# Antibody substitutions at a helix-and-loop surface of glutaredoxin-3

The binder, an antibody Fv, covered a helix and the adjoining loop of glutaredoxin-3 from Enterobacterales, along with a neighbouring nonpolar patch. All structures and effects on binding were computed from predictions of the interface, and none was measured.

Target sequence: MANIEIYTKATCPFCHRAKALLNSKGAAFSEIAIDGDNVKREAMIARSGRTTVPQIFIDGPTYWRL

Starting binder, numbered sequentially along each chain: VH: QVQLVQSGAEVKKPGSSVKVSCKASGYTFNNSAINWVRQAPGQGLEYLGIIAAFTGITNYNEKFKGRVTITADKSTSTAYMELSSLRSEDTAVYYCARIYYSDDYPDGAFDVWGQGTMVTVSS VL: DVVMTQSPLSLPVTLGQPASISCRSSQSLVDFNGNNELYWFQQRPGQSPRRLIYQASNRDSGVPDRFSGSGSGTDFTLKISRVEAEDVGVYYCMQGLRMPVTFGQGTKLEIK

In silico complex, binder last:
């Protein structure tokens, strides 16, 4: 089983759409909410090189195509 | 004013290590990540890796994994890049470049660069 | 790694004439928000890189309006509508979507 992780914020429309797409495909995923958590936000930034949500990883550094 | 100021030029022998500093000023260092990029003489740009300033979490280009170490000192707003087991092909100008993140600044990727540090590796 | 391919690698231009630089990526650079994570940098002789364009088409503050970026997905273009002497240097595209960050080979712009 692929391990899917998604970094999100509560007020992120594209994050909701990405989760809905994963759910529609029956894909299990772990959500990492960065709201008010600079440690998780910086983990996302270091891992992706990007500051924006969503960021999706499949078995490590691979980005999910939706 | 926002700036990144790097340490001075270095001349090194093969097999040794070099540590380049990058001091930030004019902004909140802990709201940033520092990238390291190098440029061999007459050549293009090559990415080394990143450190997130607040946590110290790093991510290295696999090409340099095992030879590159990136660190940060929050108390001095300074990032460091150390490259070990130096070879002549490591001769390059080494740059730091920031990613800044805040709700009011969504376009902070590689917006500010240091002046560069020449590292010459010769026997 | 995402491969970034620039053309031309050498671009001699007559003062006052337009210049166009192409950058192509081996994968789409569109993020989940619909932004193209493609950046353009100018490196004048003896200087560090300077960001000109972020997210494919947005010009940085202080960059003359003769510079423009366009394109989407995998094909991107930097245009200079009227080349000036101060535009001499090397131009790089960069993708910021996938780690590791990768750059095009550079396009050297010269006045002929």

The heavy chain lay along the target helix around Glu42 and Ala46. The light chain met the target loop at Arg50 and reached the patch around Phe14 and Pro54. This design was the first running best.

## Heavy-chain threonine 55 to isoleucine and tyrosine 101 to asparagine; light-chain leucine 97 to arginine

Thr55 and Tyr101 hydrogen-bonded to target Glu42, Tyr101 also touched Asn38, Arg41, Ile45 and Thr51, and Leu97 grazed target Arg50. The mutant was predicted to underperform the running best. Ile55 kept the backbone hydrogen bond but not the side-chain one, Asn101 reached only Thr51, and Arg97 approached Arg50. Lost bonds and charge repulsion may both have contributed.

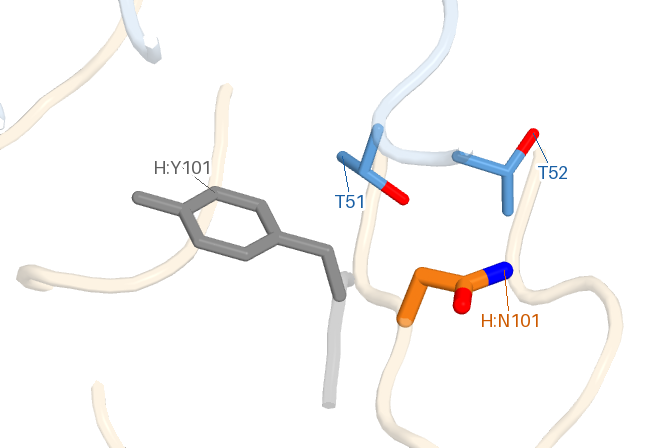
Heavy-chain tyrosine 101 to asparagine near target Thr51 and Thr52, with the old side chain gray, the new orange and target residues blue. Throughout, dashed lines are the polar contacts of just the one model drawn; only those that persist from model to model count as bonds in the text.

## Heavy-chain alanine 52 to isoleucine; light-chain glutamate 37 to glutamine and leucine 97 to isoleucine

Ala52 rested against target Glu42, while Glu37 formed a salt bridge with target Arg50, which Leu97 brushed. With these substitutions, predicted binding came out far weaker than for the running best. The mutant could not be placed reliably; branched isoleucine may have overfilled the space at position 52.

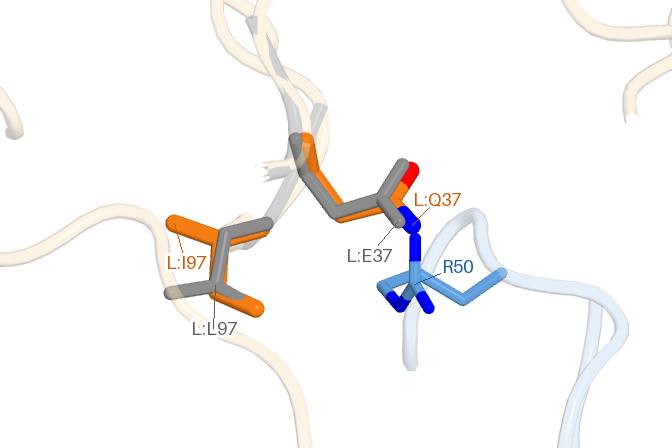
Light-chain leucine 97 to isoleucine and glutamate 37 to glutamine beside target Arg50.

## Heavy-chain asparagine 30 to histidine and isoleucine 50 to alanine

Asn30 skimmed target Asn38 and Glu42, and Ile50 covered target Ala46. Modelled binding dropped sharply. No dependable complex emerged, although shortening Ile50 plausibly removed nonpolar support for the helix.

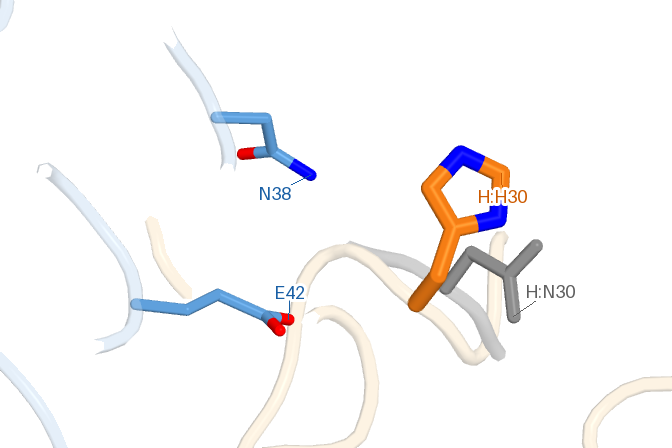
Heavy-chain asparagine 30 to histidine near target Asn38 and Glu42.

## Heavy-chain tyrosine 101 to lysine; light-chain serine 28 to arginine and asparagine 33 to tryptophan

Tyr101 spanned the helix, Ser28 had no lasting contact, and Asn33 touched target Phe14 and the Val53 backbone. This mutant underperformed the running best in the prediction. Lys101 formed a salt bridge with target Glu42 but lay near positive Arg41 and lost Thr51. Those costs may have outweighed Trp33's added packing against target Val53 and Pro54.

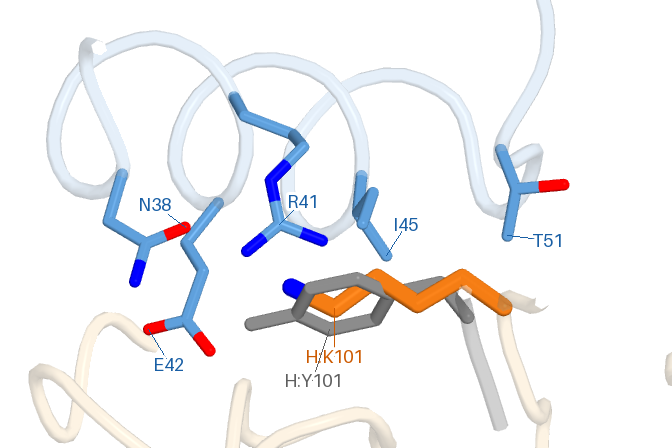
Heavy-chain tyrosine 101 to lysine among target Arg41, Glu42 and Ile45.

## Heavy-chain phenylalanine 54 to leucine; light-chain aspartate 31 to proline

Phe54 lay against target Asn38 and Glu42, and Asp31 paired with target Arg50. Computed binding came out weaker than for the running best. The new arrangement was uncertain, but proline cannot form a salt bridge and may have distorted its loop.

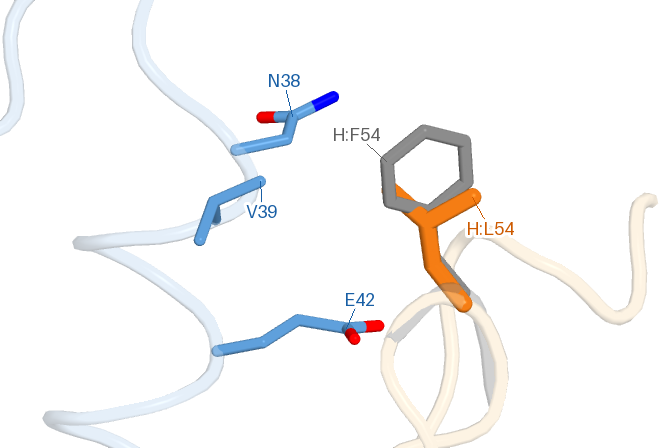
Heavy-chain phenylalanine 54 to leucine near target Asn38, Val39 and Glu42.

## Heavy-chain phenylalanine 54 to leucine; light-chain glutamate 37 to glutamine

Phe54 contacted target Asn38 and Glu42, while Glu37 shared target Arg50 with light-chain Asp31. Predicted binding rose, and this mutant became the running best. Leu54 retained the Asn38 contact and the backbone bond to Glu42, and Gln37 hydrogen-bonded to Arg50. One acidic partner apparently sufficed for that arginine, though the contacts did not explain the gain.

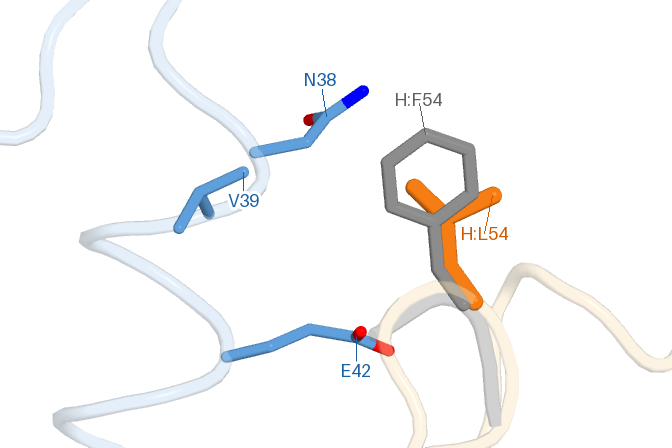
Heavy-chain phenylalanine 54 to leucine beside target Asn38, Val39 and Glu42.

## Heavy-chain alanine 52 to histidine; light-chain phenylalanine 32 to isoleucine and arginine 98 to tryptophan

Ala52 adjoined target Glu42, Phe32 covered the nonpolar patch, and Arg98 bonded to the backbone of target Thr62. The mutant was predicted to fall far short of the running best. Its placement was unresolved; crowding at position 52 or loss of the Phe32 ring could have been responsible.

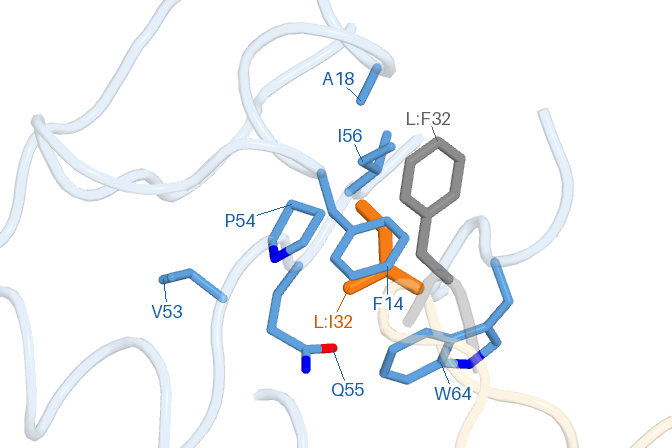
Light-chain phenylalanine 32 to isoleucine near target Phe14, Ala18 and Pro54.

## Light-chain aspartate 31 to glutamate, asparagine 33 to valine and methionine 99 to serine

On the target, Asp31 engaged Arg50, Asn33 met Phe14 and Val53, and Met99 lay over Ser48 and Gly49. Modelled binding came out much weaker than for the running best. No trustworthy structure resulted, but keeping the negative charge evidently did not compensate for reshaping three side chains along the target loop.

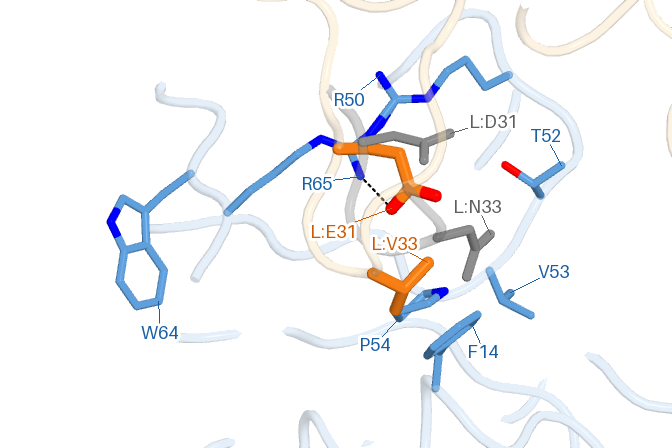
Light-chain asparagine 33 to valine and aspartate 31 to glutamate near target Phe14, Arg50 and Val53.

## Light-chain arginine 98 to tryptophan and methionine 99 to asparagine

Arg98 bonded to target Thr62, and Met99 covered target Ser48 and Gly49. Predicted binding dropped. Trp98 met target Tyr63, and Asn99 bonded to the backbone of target Arg47, while heavy-chain Asn59 lost its bond there. The exchange probably did not repay the missing methionine packing.

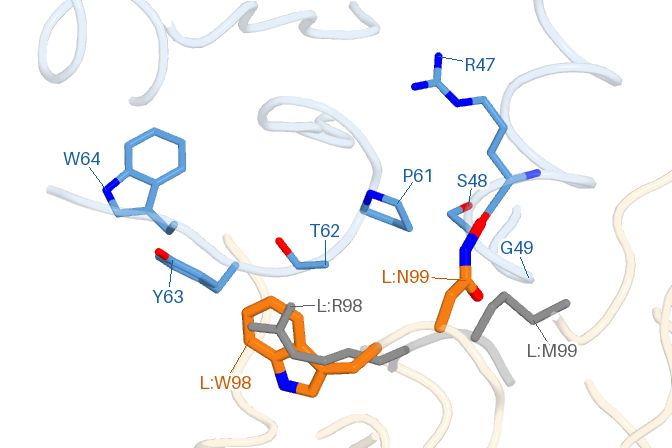
Light-chain methionine 99 to asparagine and arginine 98 to tryptophan near target Arg47 and Tyr63.

## Heavy-chain threonine 55 to serine and asparagine 59 to arginine

Thr55 touched target Val39 and Glu42, and Asn59 bonded to the target backbone at Ala46 and Arg47. In the prediction, this mutant greatly underperformed the running best. Ser55 kept its Glu42 bonds but lost Val39, and Arg59 lost the Ala46 bond. Threonine's methyl group and asparagine's short amide may each have fitted the helix more closely.

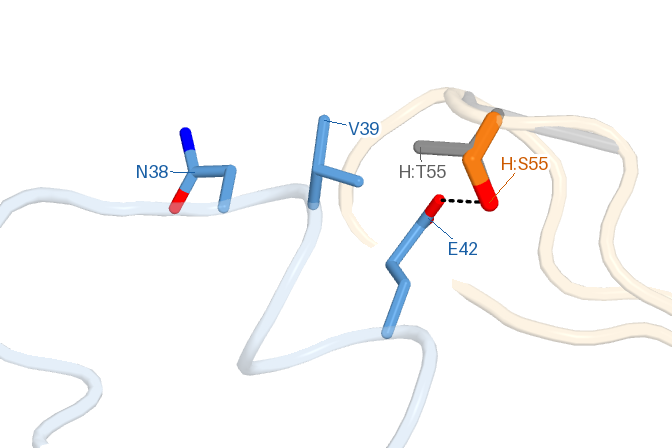
Heavy-chain threonine 55 to serine beside target Val39 and Glu42.

## Heavy-chain threonine 55 to tyrosine, threonine 58 to tyrosine and asparagine 59 to tryptophan

Thr55 and Asn59 hydrogen-bonded to the helix, whereas Thr58 scarcely reached target Ala46. Computed binding came out far weaker than for the running best. The complex was poorly defined, and three aromatic side chains were probably too bulky for this stretch.

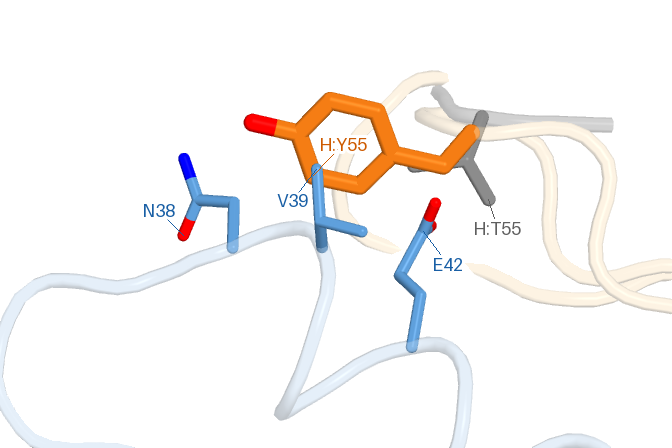
Heavy-chain threonine 55 to tyrosine near target Asn38, Val39 and Glu42.

## Heavy-chain asparagine 30 to threonine and isoleucine 99 to leucine; light-chain leucine 97 to isoleucine

Ile99 touched target Gly49, while Asn30 and Leu97 made only glancing contacts. Predicted binding rose, and all three substitutions entered the running best. Leu99 lay against target Thr51, with Thr30 and Ile97 still peripheral. Altered branching at position 99 may have improved the fit, although no mutant isolated it.

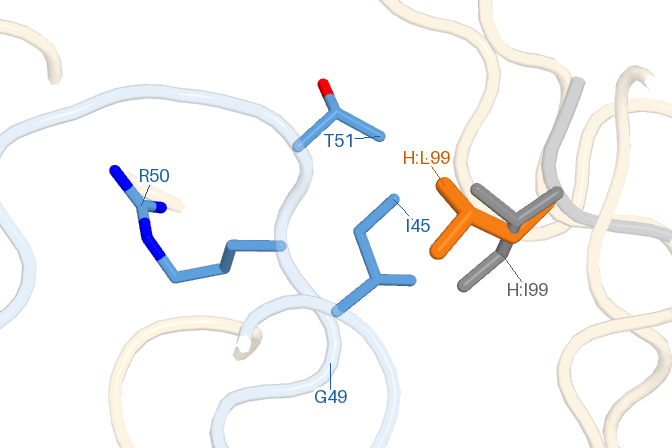
Heavy-chain isoleucine 99 to leucine near target Gly49 and Thr51.

## Heavy-chain serine 32 to asparagine and isoleucine 57 to asparagine; light-chain arginine 98 to tyrosine

Ser32 grazed target Glu42, Ile57 covered Glu42 and Ala43, and Arg98 now lacked a stable partner. The mutant was predicted to trail the running best by a wide margin. Asn57 hardly reached the helix, and heavy-chain Tyr101 lost target Arg41 and Glu42. This suggested a looser hold on the helix despite contacts gained nearby.

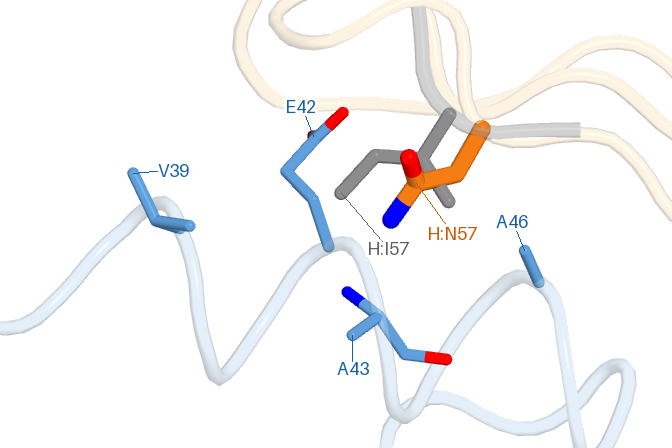
Heavy-chain isoleucine 57 to asparagine near target Glu42, Ala43 and Ala46.

## Heavy-chain glycine 56 to leucine and isoleucine 57 to tyrosine; light-chain serine 28 to phenylalanine

Gly56 brushed target Glu42, Ile57 rested on the helix, and Ser28 stood clear. Modelled binding came out weaker than for the running best. Tyr57 added target Val39, but light-chain Phe32 exchanged target Phe14 and Arg17 for Ile56. That shift, or loop strain from replacing glycine, may have been the cause.

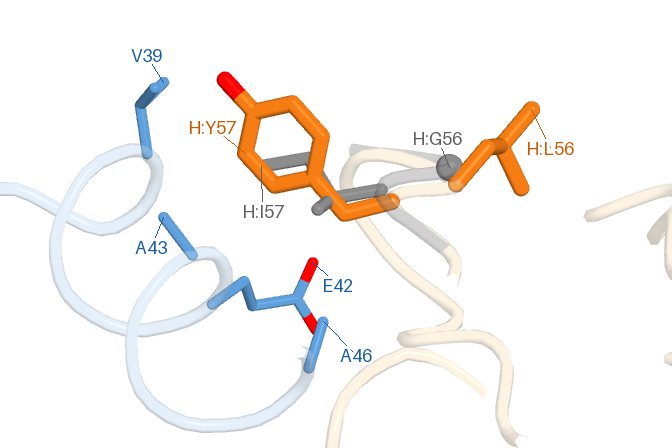
Heavy-chain isoleucine 57 to tyrosine and glycine 56 to leucine near target Val39, Glu42 and Ala43.

## Heavy-chain alanine 33 to phenylalanine and leucine 99 to threonine

Ala33 just reached target Ile45, and Leu99 contacted target Thr51. Computed binding dropped steeply. No reliable arrangement was found; the ring may have clashed with the helix while threonine offered less nonpolar surface.

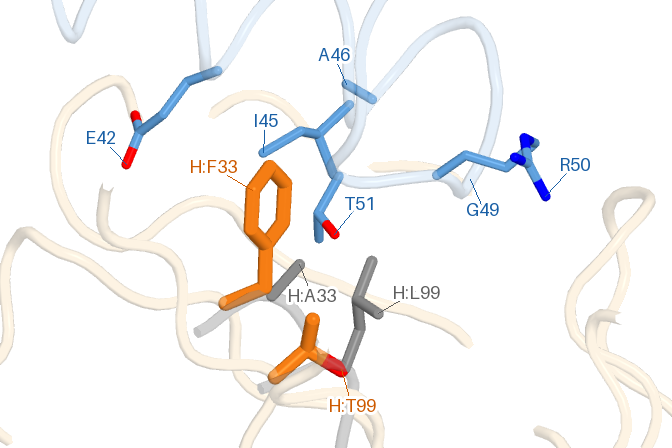
Heavy-chain alanine 33 to phenylalanine and leucine 99 to threonine near target Ile45 and Thr51.

## Heavy-chain alanine 33 to valine; light-chain phenylalanine 32 to glutamate and glycine 96 to glutamate

Ala33 and Gly96 made marginal contacts, whereas Phe32 covered target Phe14, Arg17, Ala18 and Pro54. This mutant was predicted to perform far below the running best. Val33 met target Ile45 and Glu96 target Gly49. Glu32 paired with target Arg50 but kept only Pro54 of the patch, so a salt bridge seemed a poor replacement for aromatic packing.

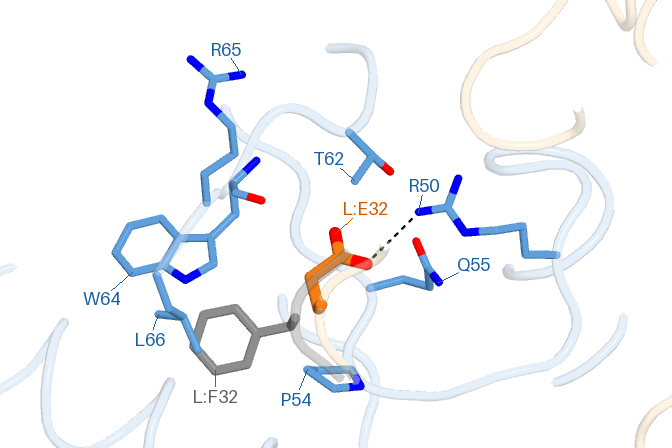
Light-chain phenylalanine 32 to glutamate near target Arg50 and Pro54.

## Heavy-chain tyrosine 101 to asparagine; light-chain aspartate 31 to asparagine

Tyr101 contacted target Arg41, Glu42, Ile45 and Thr51, and Asp31 paired with target Arg50. Predicted binding came out weaker than for the running best. Asn101 again retained only Thr51, and Asn31 had no lasting contact. Asparagine probably lacked the reach needed at one site and the charge at the other.

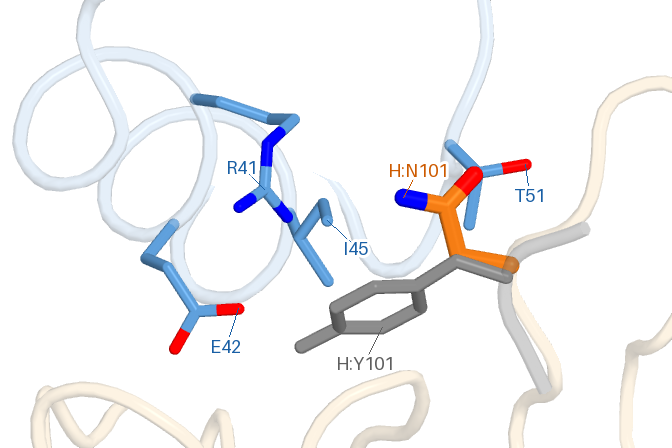
Heavy-chain tyrosine 101 to asparagine among target Arg41, Glu42, Ile45 and Thr51.

## Light-chain aspartate 31 to threonine, asparagine 33 to aspartate and glycine 96 to tyrosine

On the target, Asp31 held Arg50, Asn33 bonded to the Val53 backbone, and Gly96 skimmed Ser48 and Arg50. Modelled binding dropped sharply. The new contacts could not be assigned, but misplaced negative charge and added bulk were plausible causes.

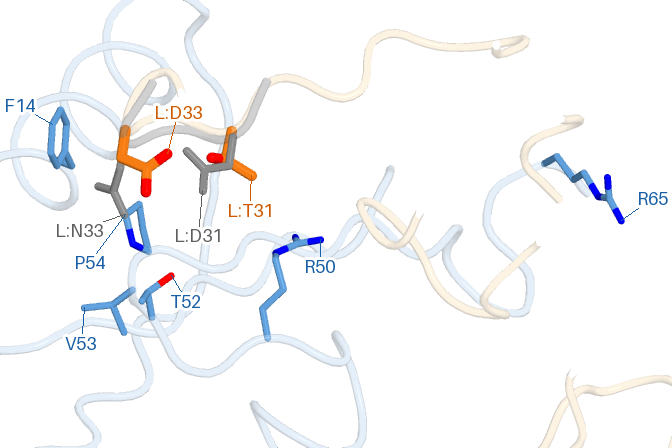
Light-chain asparagine 33 to aspartate and aspartate 31 to threonine near target Phe14, Arg50 and Val53.

## The best design and the preferences of the target

The best design carried heavy-chain Thr30, Leu54 and Leu99 with light-chain Gln37 and Ile97. Its predicted binding was far better than at the start, and its interface was modelled with moderate confidence.

Final binder: VH: QVQLVQSGAEVKKPGSSVKVSCKASGYTFTNSAINWVRQAPGQGLEYLGIIAALTGITNYNEKFKGRVTITADKSTSTAYMELSSLRSEDTAVYYCARLYYSDDYPDGAFDVWGQGTMVTVSS VL: DVVMTQSPLSLPVTLGQPASISCRSSQSLVDFNGNNQLYWFQQRPGQSPRRLIYQASNRDSGVPDRFSGSGSGTDFTLKISRVEAEDVGVYYCMQGIRMPVTFGQGTKLEIK

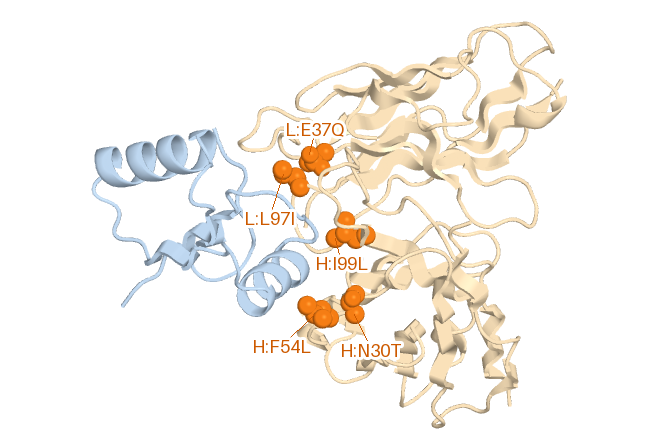
The final complex, with the target pale blue, the binder pale orange and side chains that differ from the start as orange spheres.

Along the target helix, the predictions favored close-fitting heavy-chain residues: small Ala52 and hydroxyl-bearing Thr55 at target Glu42, nonpolar Ile50 and Ile57 over target Ala46 and Ala43, and the Asn59 amide at the helix's end. Heavy-chain Tyr101 combined broad packing with another bond to Glu42, and leucine suited positions 54 and 99.

In the light chain, they favored acidic Asp31 and neutral Gln37 at target Arg50, aromatic Phe32 on the nonpolar patch, Asn33 at the backbone of target Val53, and Met99 over target Ser48 and Gly49.

The predictions disfavored added bulk at heavy-chain 33, 52 and 59, smaller or more polar replacements for the nonpolar contacts, and loss of heavy-chain Tyr101 or light-chain Asp31. Gaining a salt bridge while giving up aromatic packing did not help. Because every mutant combined substitutions, these single-position preferences remained inferences.